# Minibinder mutations on the helical face of a HEPN domain protein

The binder covers a largely helical surface of a HEPN domain-containing protein from Pseudomonadota, where a band of nonpolar side chains is bordered by polar and charged ones. All structures here are models, and the effects on binding are computed estimates that no experiment has tested.

Target sequence, possibly a single domain of the protein: MADDLLAEKAVVIQRCLERIREKYDNDPAAFLVDQDRQDIAVLNILRACQACIDMGQILIRRRHLGLPKSSRDVFRLLQQAGIIEPDLGANL

Starting design: MSLKERIIRELFEFLKEKLGVDEEDEEEFRREFYRLVDRIYNEEKEKLRRAGEPDVDSGLYLIQAIMDFLERILEELYGLGRGR

A model of the two together, with the target as the first chain:
């Protein structure tokens, strides 16, 4: 049952990615001069990021890993628990 | 302002707000955010260059890089949530 909440967030991310592709897919030149298409793409990027943060927070609470303060803390807490692999390029 | 610069600014401000980044931590968060953005941007640009794709606007490279990164995050988080 808890997996249904994660699935809902995953669907949100997938739909956001689809909407972004729709805005520049067949005419990138039109996208670059169309403020409305750019606004929609940016909005969907932000929505997808929020859904990712939500999923991370659900996993942290479900696994009792602590209380995150930032997106880096969410990712770091999951990495420290051995749940996900670190992004080697992001580890500075 | 360019499309790339707009996306970076809006994403930075959004994440700073949503995650409650304190003023004390803001400069460290900014450095880590820009490092991540630079990394995924350059990876995407290099990937397309190796594939022989024509050069495109920097904002489009960034959008592609963000989408690829989000898909990787989705795969990791969703797989973990299913206990797999």
């Amino acid at each position: 049952m808890a997996d249904d909440l994660l699935a809902e967030k995953a669907v949100v991310i997938q739909r956001c990615l689809e909407r972004i592709r729709e805005k520049y897919d067949n005419d990138p030149a039109a996208f670059l001069v169309d403020q409305d298409r750019q606004d929609i793409a940016v909005l969907n990027i932000l929505r997808a990021c929020q859904a990712c943060i939500d999923m991370g927070q659900i996993l942290i609470r479900r696994r009792h890993l602590g209380l995150p303060k930032s997106s880096r803390d969410v990712f770091r807490l999951l990495q420290q628990a051995g749940i996900i692999e670190p992004d080697l390029g992001a580890n500075l | 302002m360019s499309l790339k610069e707009r996306i970076i600014r809006e994403l930075f401000e959004f994440l700073k707000e949503k995650l409650g980044v304190d003023e004390e931590d803001e400069e460290e968060f900014r450095r880590e955010f820009y490092r991540l953005v630079d990394r995924i941007y350059n990876e995407e640009k290099e990937k397309l260059r190796r594939a022989g794709e024509p050069d495109v606007d920097s904002g489009l490279y960034l959008i592609q890089a963000i989408m690829d990164f989000l898909e990787r995050i989705l795969e990791e988080l969703y797989g973990l949530g299913r206990g797999r």

The design is an 84-residue minibinder with three helices. Helix 3 lies along the nonpolar band, from target Y24 and F31 past L17 to A10 and M55. Helix 1 runs beside it over target D39, V42, L46, Q50 and I53, and helix 2 reaches target R72. Each step mutates the running best, initially the starting design, and is compared with it.

## The flank covered by helices 1 and 2

Step 1 combines L19F and E32D, and the predicted effect on binding is neutral. Binder F19 keeps the leucine's contacts with target I53 and S71 and adds R72, while the shorter D32 loses the glutamate's salt bridge to that arginine. The changes may offset each other, or both may matter little. Neither is kept.

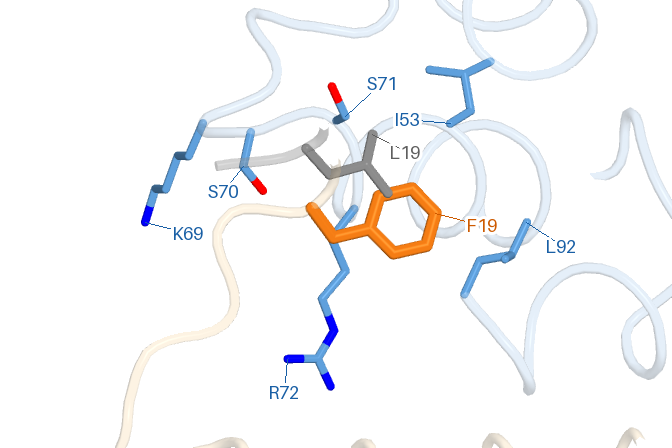
L19F near target I53, S71 and R72, with the old side chain in gray, the new one in orange and target residues in blue. These views use one predicted model apiece and draw its polar contacts as dashes; the text goes by what most predictions agree on, which may be fewer bonds.

Step 2 is R6Q, which according to the prediction leaves the binder no better or worse at holding the target. Binder R6 forms a salt bridge with target D39, whereas the uncharged glutamine only brushes that area. The bridge seems dispensable, perhaps because water competes for these charges. The running best is unchanged.

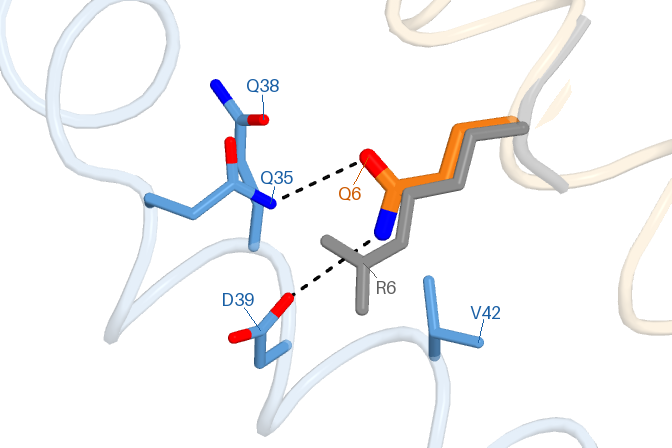
R6Q beside target Q35, Q38, D39 and V42.

## The nonpolar band under helix 3

Step 3 pairs L74K with L77H, and the modeled binder is about as sticky toward the target as before. Binder K74 loses target M55 but still lies against A10 and I13 and hydrogen-bonds to Q14. Binder H77 keeps target M55 and L59, trading C52 for I83. Lysine's flexible hydrocarbon stem may stand in for leucine while its tip finds a polar partner. The pair is not adopted.

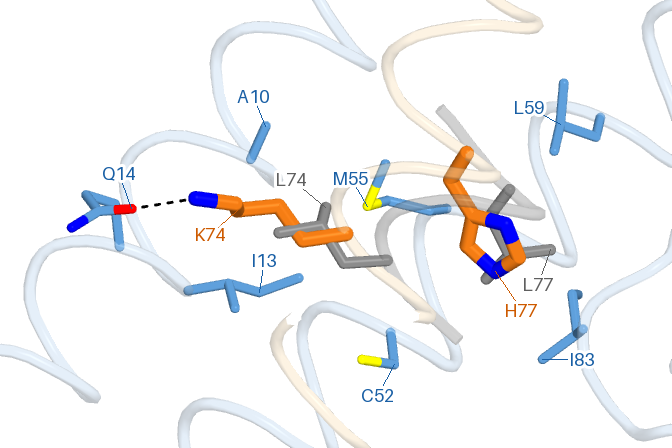
L74K and L77H among target A10, I13, Q14, M55, L59 and I83.

Step 4 evaluates I63F, which hurts predicted binding and is dropped. Binder I63 rests on target Y24 and F31. The phenylalanine keeps F31 but leaves Y24 for A41 and I45, and binder L70 loses target A48. The ring is probably too bulky to sit where isoleucine does.

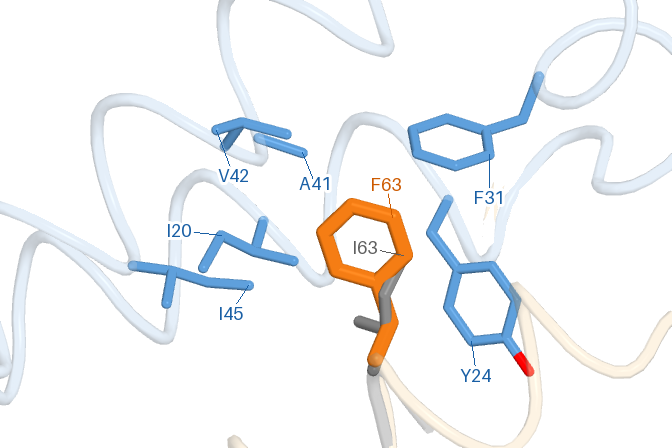
I63F among target Y24, F31, A41 and I45.

Step 5 introduces L70F and L74F, and their computed effect on binding is negative. Binder F70 adds target I45 and C52 to the leucine's contacts with L17, A48 and C49. However, binder F74 loses target M55, and binder L77 loses target C52. The rings may keep the helix from seating closely, though their effects cannot be separated here. Both leucines stay.

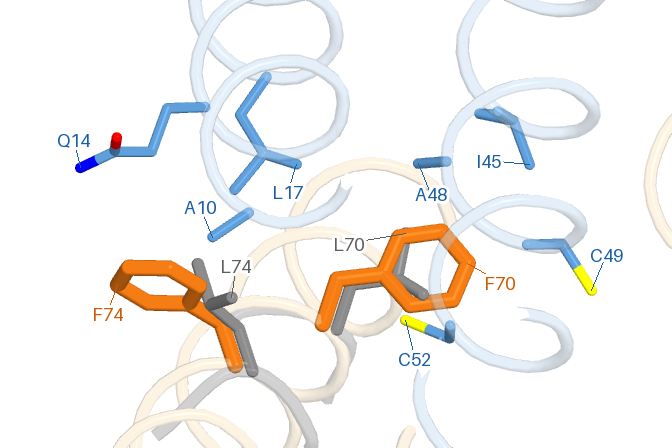
L70F and L74F against target A10, Q14, L17, I45, A48, C49 and C52.

## The rim and the borders of the nonpolar band

Step 6, L19N, is predicted to hold the target about as well as the running best. Binder N19 gives up the leucine's contact with target I53 and hydrogen-bonds to S71 and the backbone of R72. This half-polar site appears to accept hydrogen bonds in place of nonpolar packing. Leucine remains.

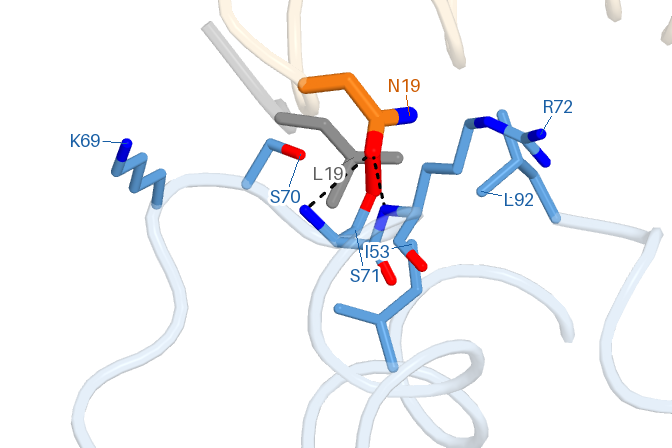
L19N near target I53, S70, S71 and R72.

Step 7 combines R39Y and D57E, leaving the binder no more or less sticky in the model. Binder R39 only grazes target D87, and the tyrosine finds no lasting partner. Binder E57 lies against target L32 just as the aspartate does. Neither mutation adds an interaction of its own, and neither is kept.

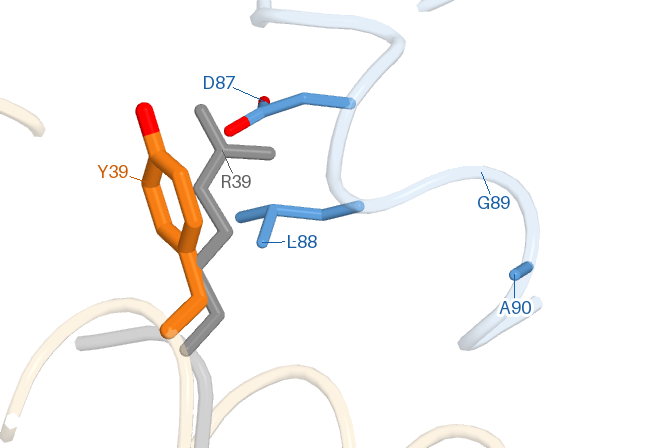
R39Y near target D87, L88, G89 and A90.

Step 8 tests L74F with R82V, a pair that hurts predicted binding and is discarded. Binder position 82 has no steady target contact with either side chain, so suspicion falls on F74, which again loses target M55. K74 loses that contact too without a net penalty, so the rigid ring's bulk is a likelier cause than the missing contact alone.

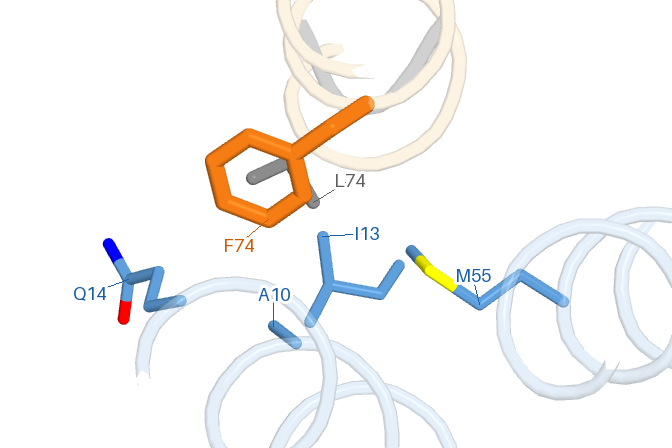
L74F beside target A10, I13, Q14 and M55.

Step 9 makes L19A and E76D, with a neutral computed effect on binding. Binder A19 no longer reaches target I53, but touches R72 and hydrogen-bonds through its backbone to S70. Binder position 76 only skims the target with either acid. A large side chain at 19 seems unnecessary in this setting. The running best stands.

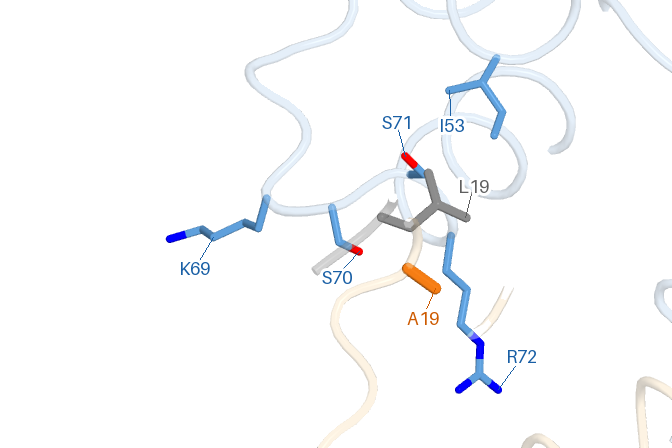
L19A near target I53, S70, S71 and R72.

Step 10 brings R6H and L77I, which by the prediction neither strengthen nor weaken the binder's hold. Binder H6 lacks the arginine's salt bridge to target D39. Binder I77 loses target C52 but keeps M55 and L59, as H77 does, so those contacts may be enough there. Neither mutation carries forward.

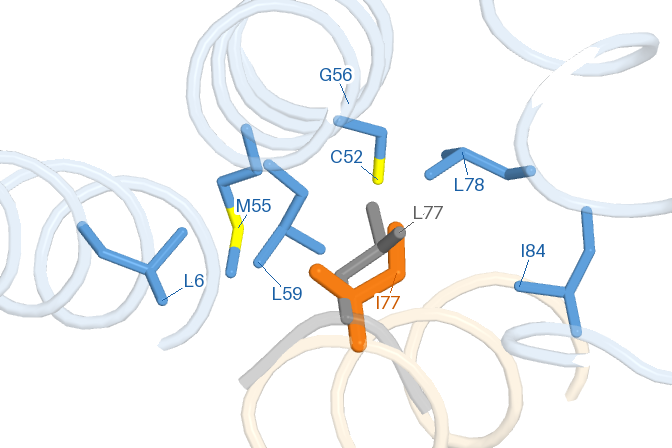
L77I among target C52, M55, G56 and L59.

Step 11 is D25Q, and the modeled binder is about equally sticky. Binder D25 has no steady contact in the running best, while the longer glutamine hydrogen-bonds to target R72. A bond at the rim may be worth little more than the bonds to water it replaces. Aspartate stays.

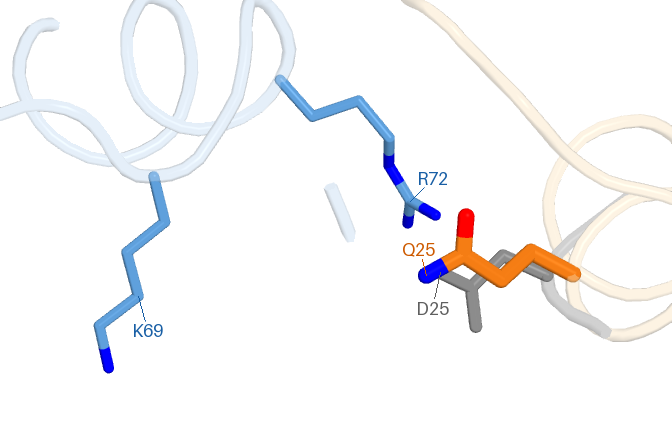
D25Q near target K69 and R72.

Step 12 evaluates K18Q, which neither helps nor hurts predicted binding. Binder K18 lies against target Q50. The glutamine loses that contact and hydrogen-bonds through its backbone to target S71, while binder D25 gains a salt bridge to target R72. This looks like an even exchange of polar contacts, and it is not retained.

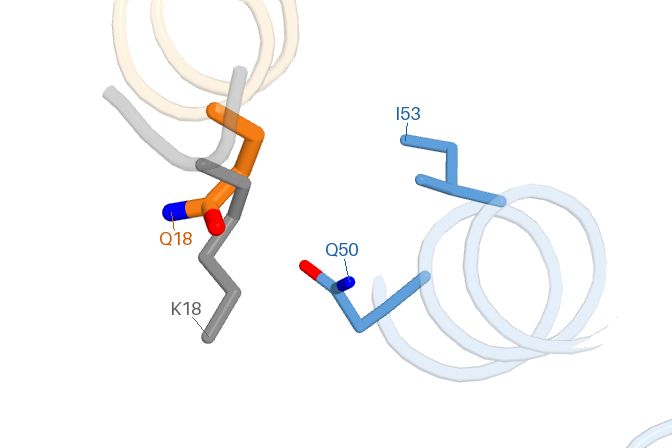
K18Q beside target Q50 and I53.

Step 13 joins R6N and I73V, and the expected effect on binding is neutral. Binder N6 loses the arginine's hold on target D39, while the smaller V73 keeps the isoleucine's contact with target C52 and adds I83. Binder L70 and Y78 also shed some packing, without an apparent net cost. The running best is unchanged.

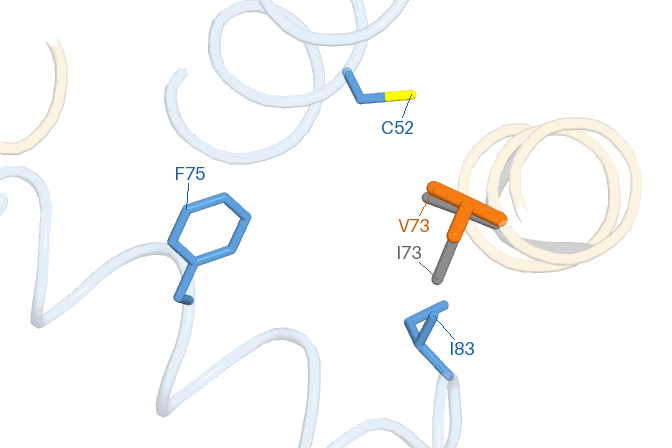
I73V among target C52, F75 and I83.

Step 14, L15R, is predicted to make the binder worse at holding the target. Binder L15 lightly touches target C49 and I53. The arginine reaches target L92 and brings its positive charge close to target R72, while binder L19 loses target I53. Charge repulsion and disturbed packing are both plausible causes, and the mutation is rejected.

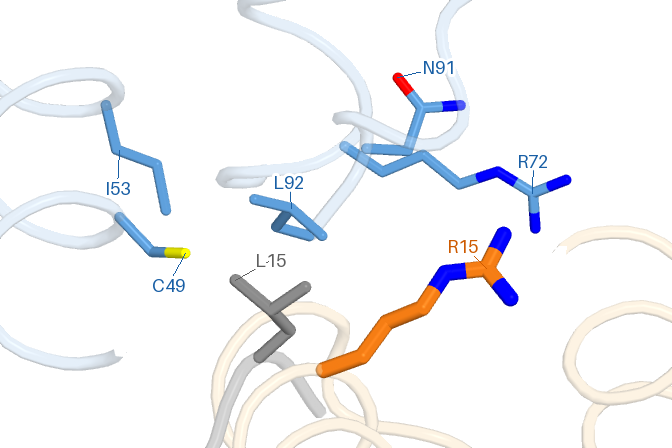
L15R near target C49, I53, R72 and L92.

## The patch around target Y24 and the opposite edges

Step 15 is M67E, which renders the binder stickier in the model. Binder M67 lies against target L17, I20, R21 and Y24. Glutamate keeps the packing on L17, I20 and Y24 and adds hydrogen bonds to Y24 and the backbone of R21. Its stem probably does much of methionine's job while its tip engages polar groups. The nearby positive charge may help, though no salt bridge appears. This design becomes the running best.

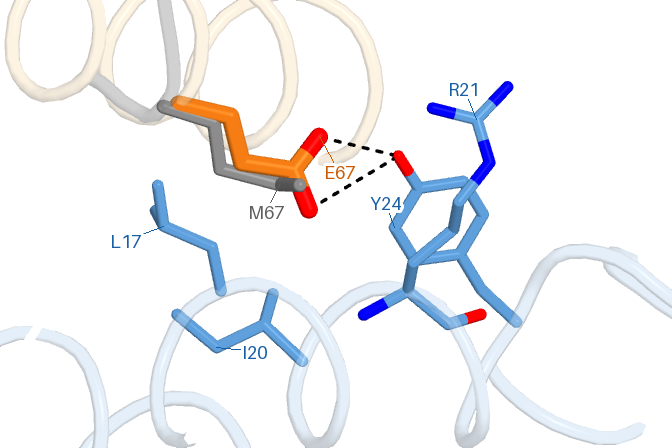
M67E among target L17, I20, R21 and Y24.

Step 16 tests R6Q with R35G, and the pair neither helps nor hurts computed binding. Binder Q6 again gives up the salt bridge to target D39, and binder position 35 has no steady target contact before or after. Glycine generally destabilizes helices, but no penalty shows here. Only M67E carries forward.

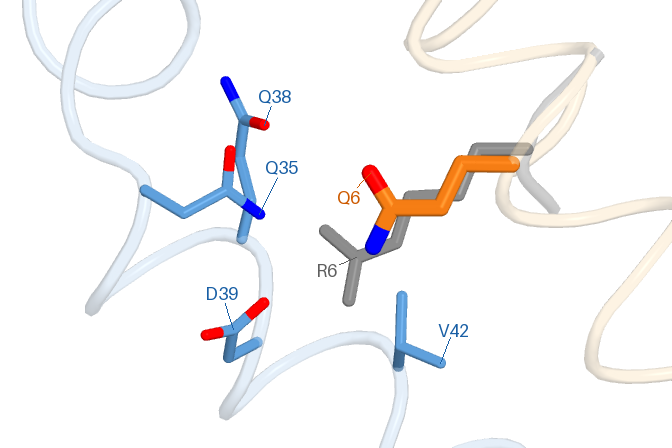
R6Q near target Q35, Q38, D39 and V42.

Step 17 combines L60Q and E67I, with a negative predicted effect on binding. Binder Q60 loses the leucine's packing on target F31, though it hydrogen-bonds to Y24. Binder I67 stays against target L17 and I20 but loses Y24 and the glutamate's hydrogen bonds, and binder I63 also leaves target Y24. The loss fits a preference for a polar tip at 67, but Q60 could share the blame. Neither is kept.

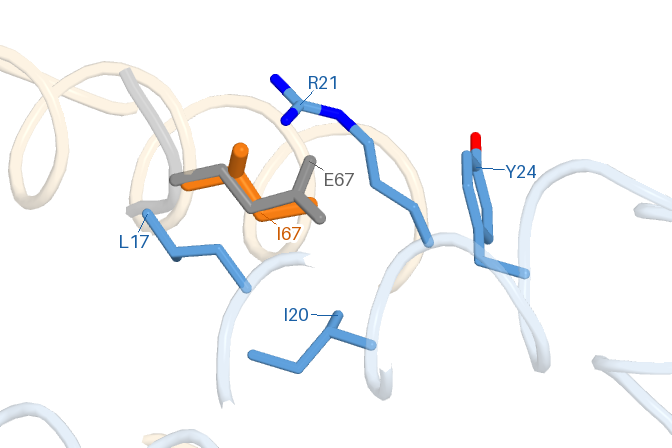
E67I among target L17, I20, R21 and Y24.

Step 18 pairs L19F with E32L, and the prediction has the binder holding the target better. In the running best, binder L19 touches target I53, S71 and R72, with a backbone hydrogen bond to R72. The phenylalanine instead lies on target S71 and F75, a fellow aromatic. Binder position 32 exchanges its salt bridge to target R72 for packing against D87, and binder K18 picks up target I53.

L19F is neutral alongside E32D in step 1, but both its partner and the background differ here, so neither mutation can take sole credit. The contacts also leave unclear why leucine would suit a spot beside an aspartate. Both are adopted.

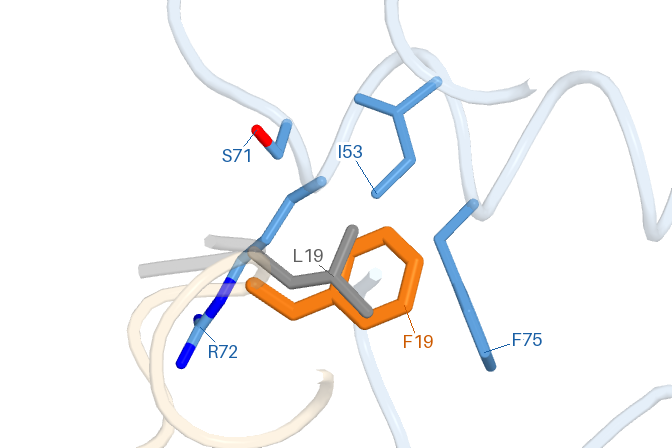
L19F among target I53, S71, R72 and F75.

## The whole interface

The best design overall carries L19F, E32L and M67E. Its predicted binding is far better than that of the starting design, and its interface is modeled with confidence.

Final design: MSLKERIIRELFEFLKEKFGVDEEDEEEFRRLFYRLVDRIYNEEKEKLRRAGEPDVDSGLYLIQAIEDFLERILEELYGLGRGR

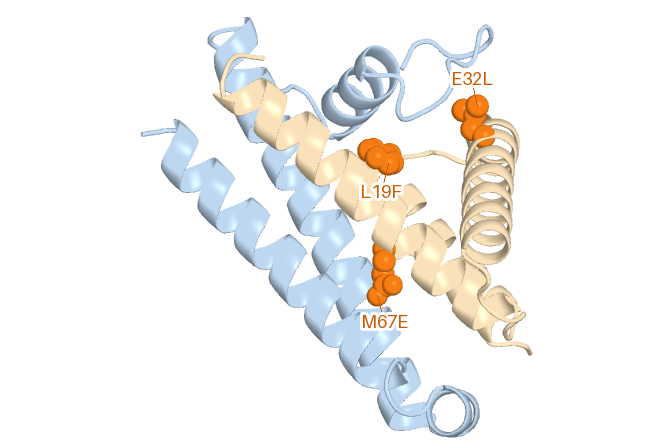
The final complex, with the target in pale blue, the binder in pale orange and side chains that differ from the start as orange spheres.

The predictions favor a helix 3 that covers the target's nonpolar band with mostly aliphatic side chains. Binder L60 and I63 sit on target Y24 and F31, and binder L70 on target L17. Binder I73, L74 and L77 cover the stretch around target A10, C52, M55 and L59, with some tolerance for other side chains. Binder F14 on target L46 and Y78 on target L6 and M55 add aromatic packing, but neither is varied here. The clearest single preference is glutamate at binder position 67, which both packs and hydrogen-bonds beside target Y24.

On the flank, the models favor binder F19 against target F75 together with binder L32. In the final complex, helix 2 also forms salt bridges from binder D25, R31 and R35 to target R72, D87 and E85 respectively, and from binder R39 to target E85, though their individual worth is unknown. Binder position 6 accepts several polar side chains, and gaining or losing a lone polar contact at the rim generally changes little.

The predictions argue against phenylalanine at binder position 63, probably also at 74, and against arginine at binder position 15, close to target R72. They also disfavor replacing binder L60 and E67 together with glutamine and isoleucine.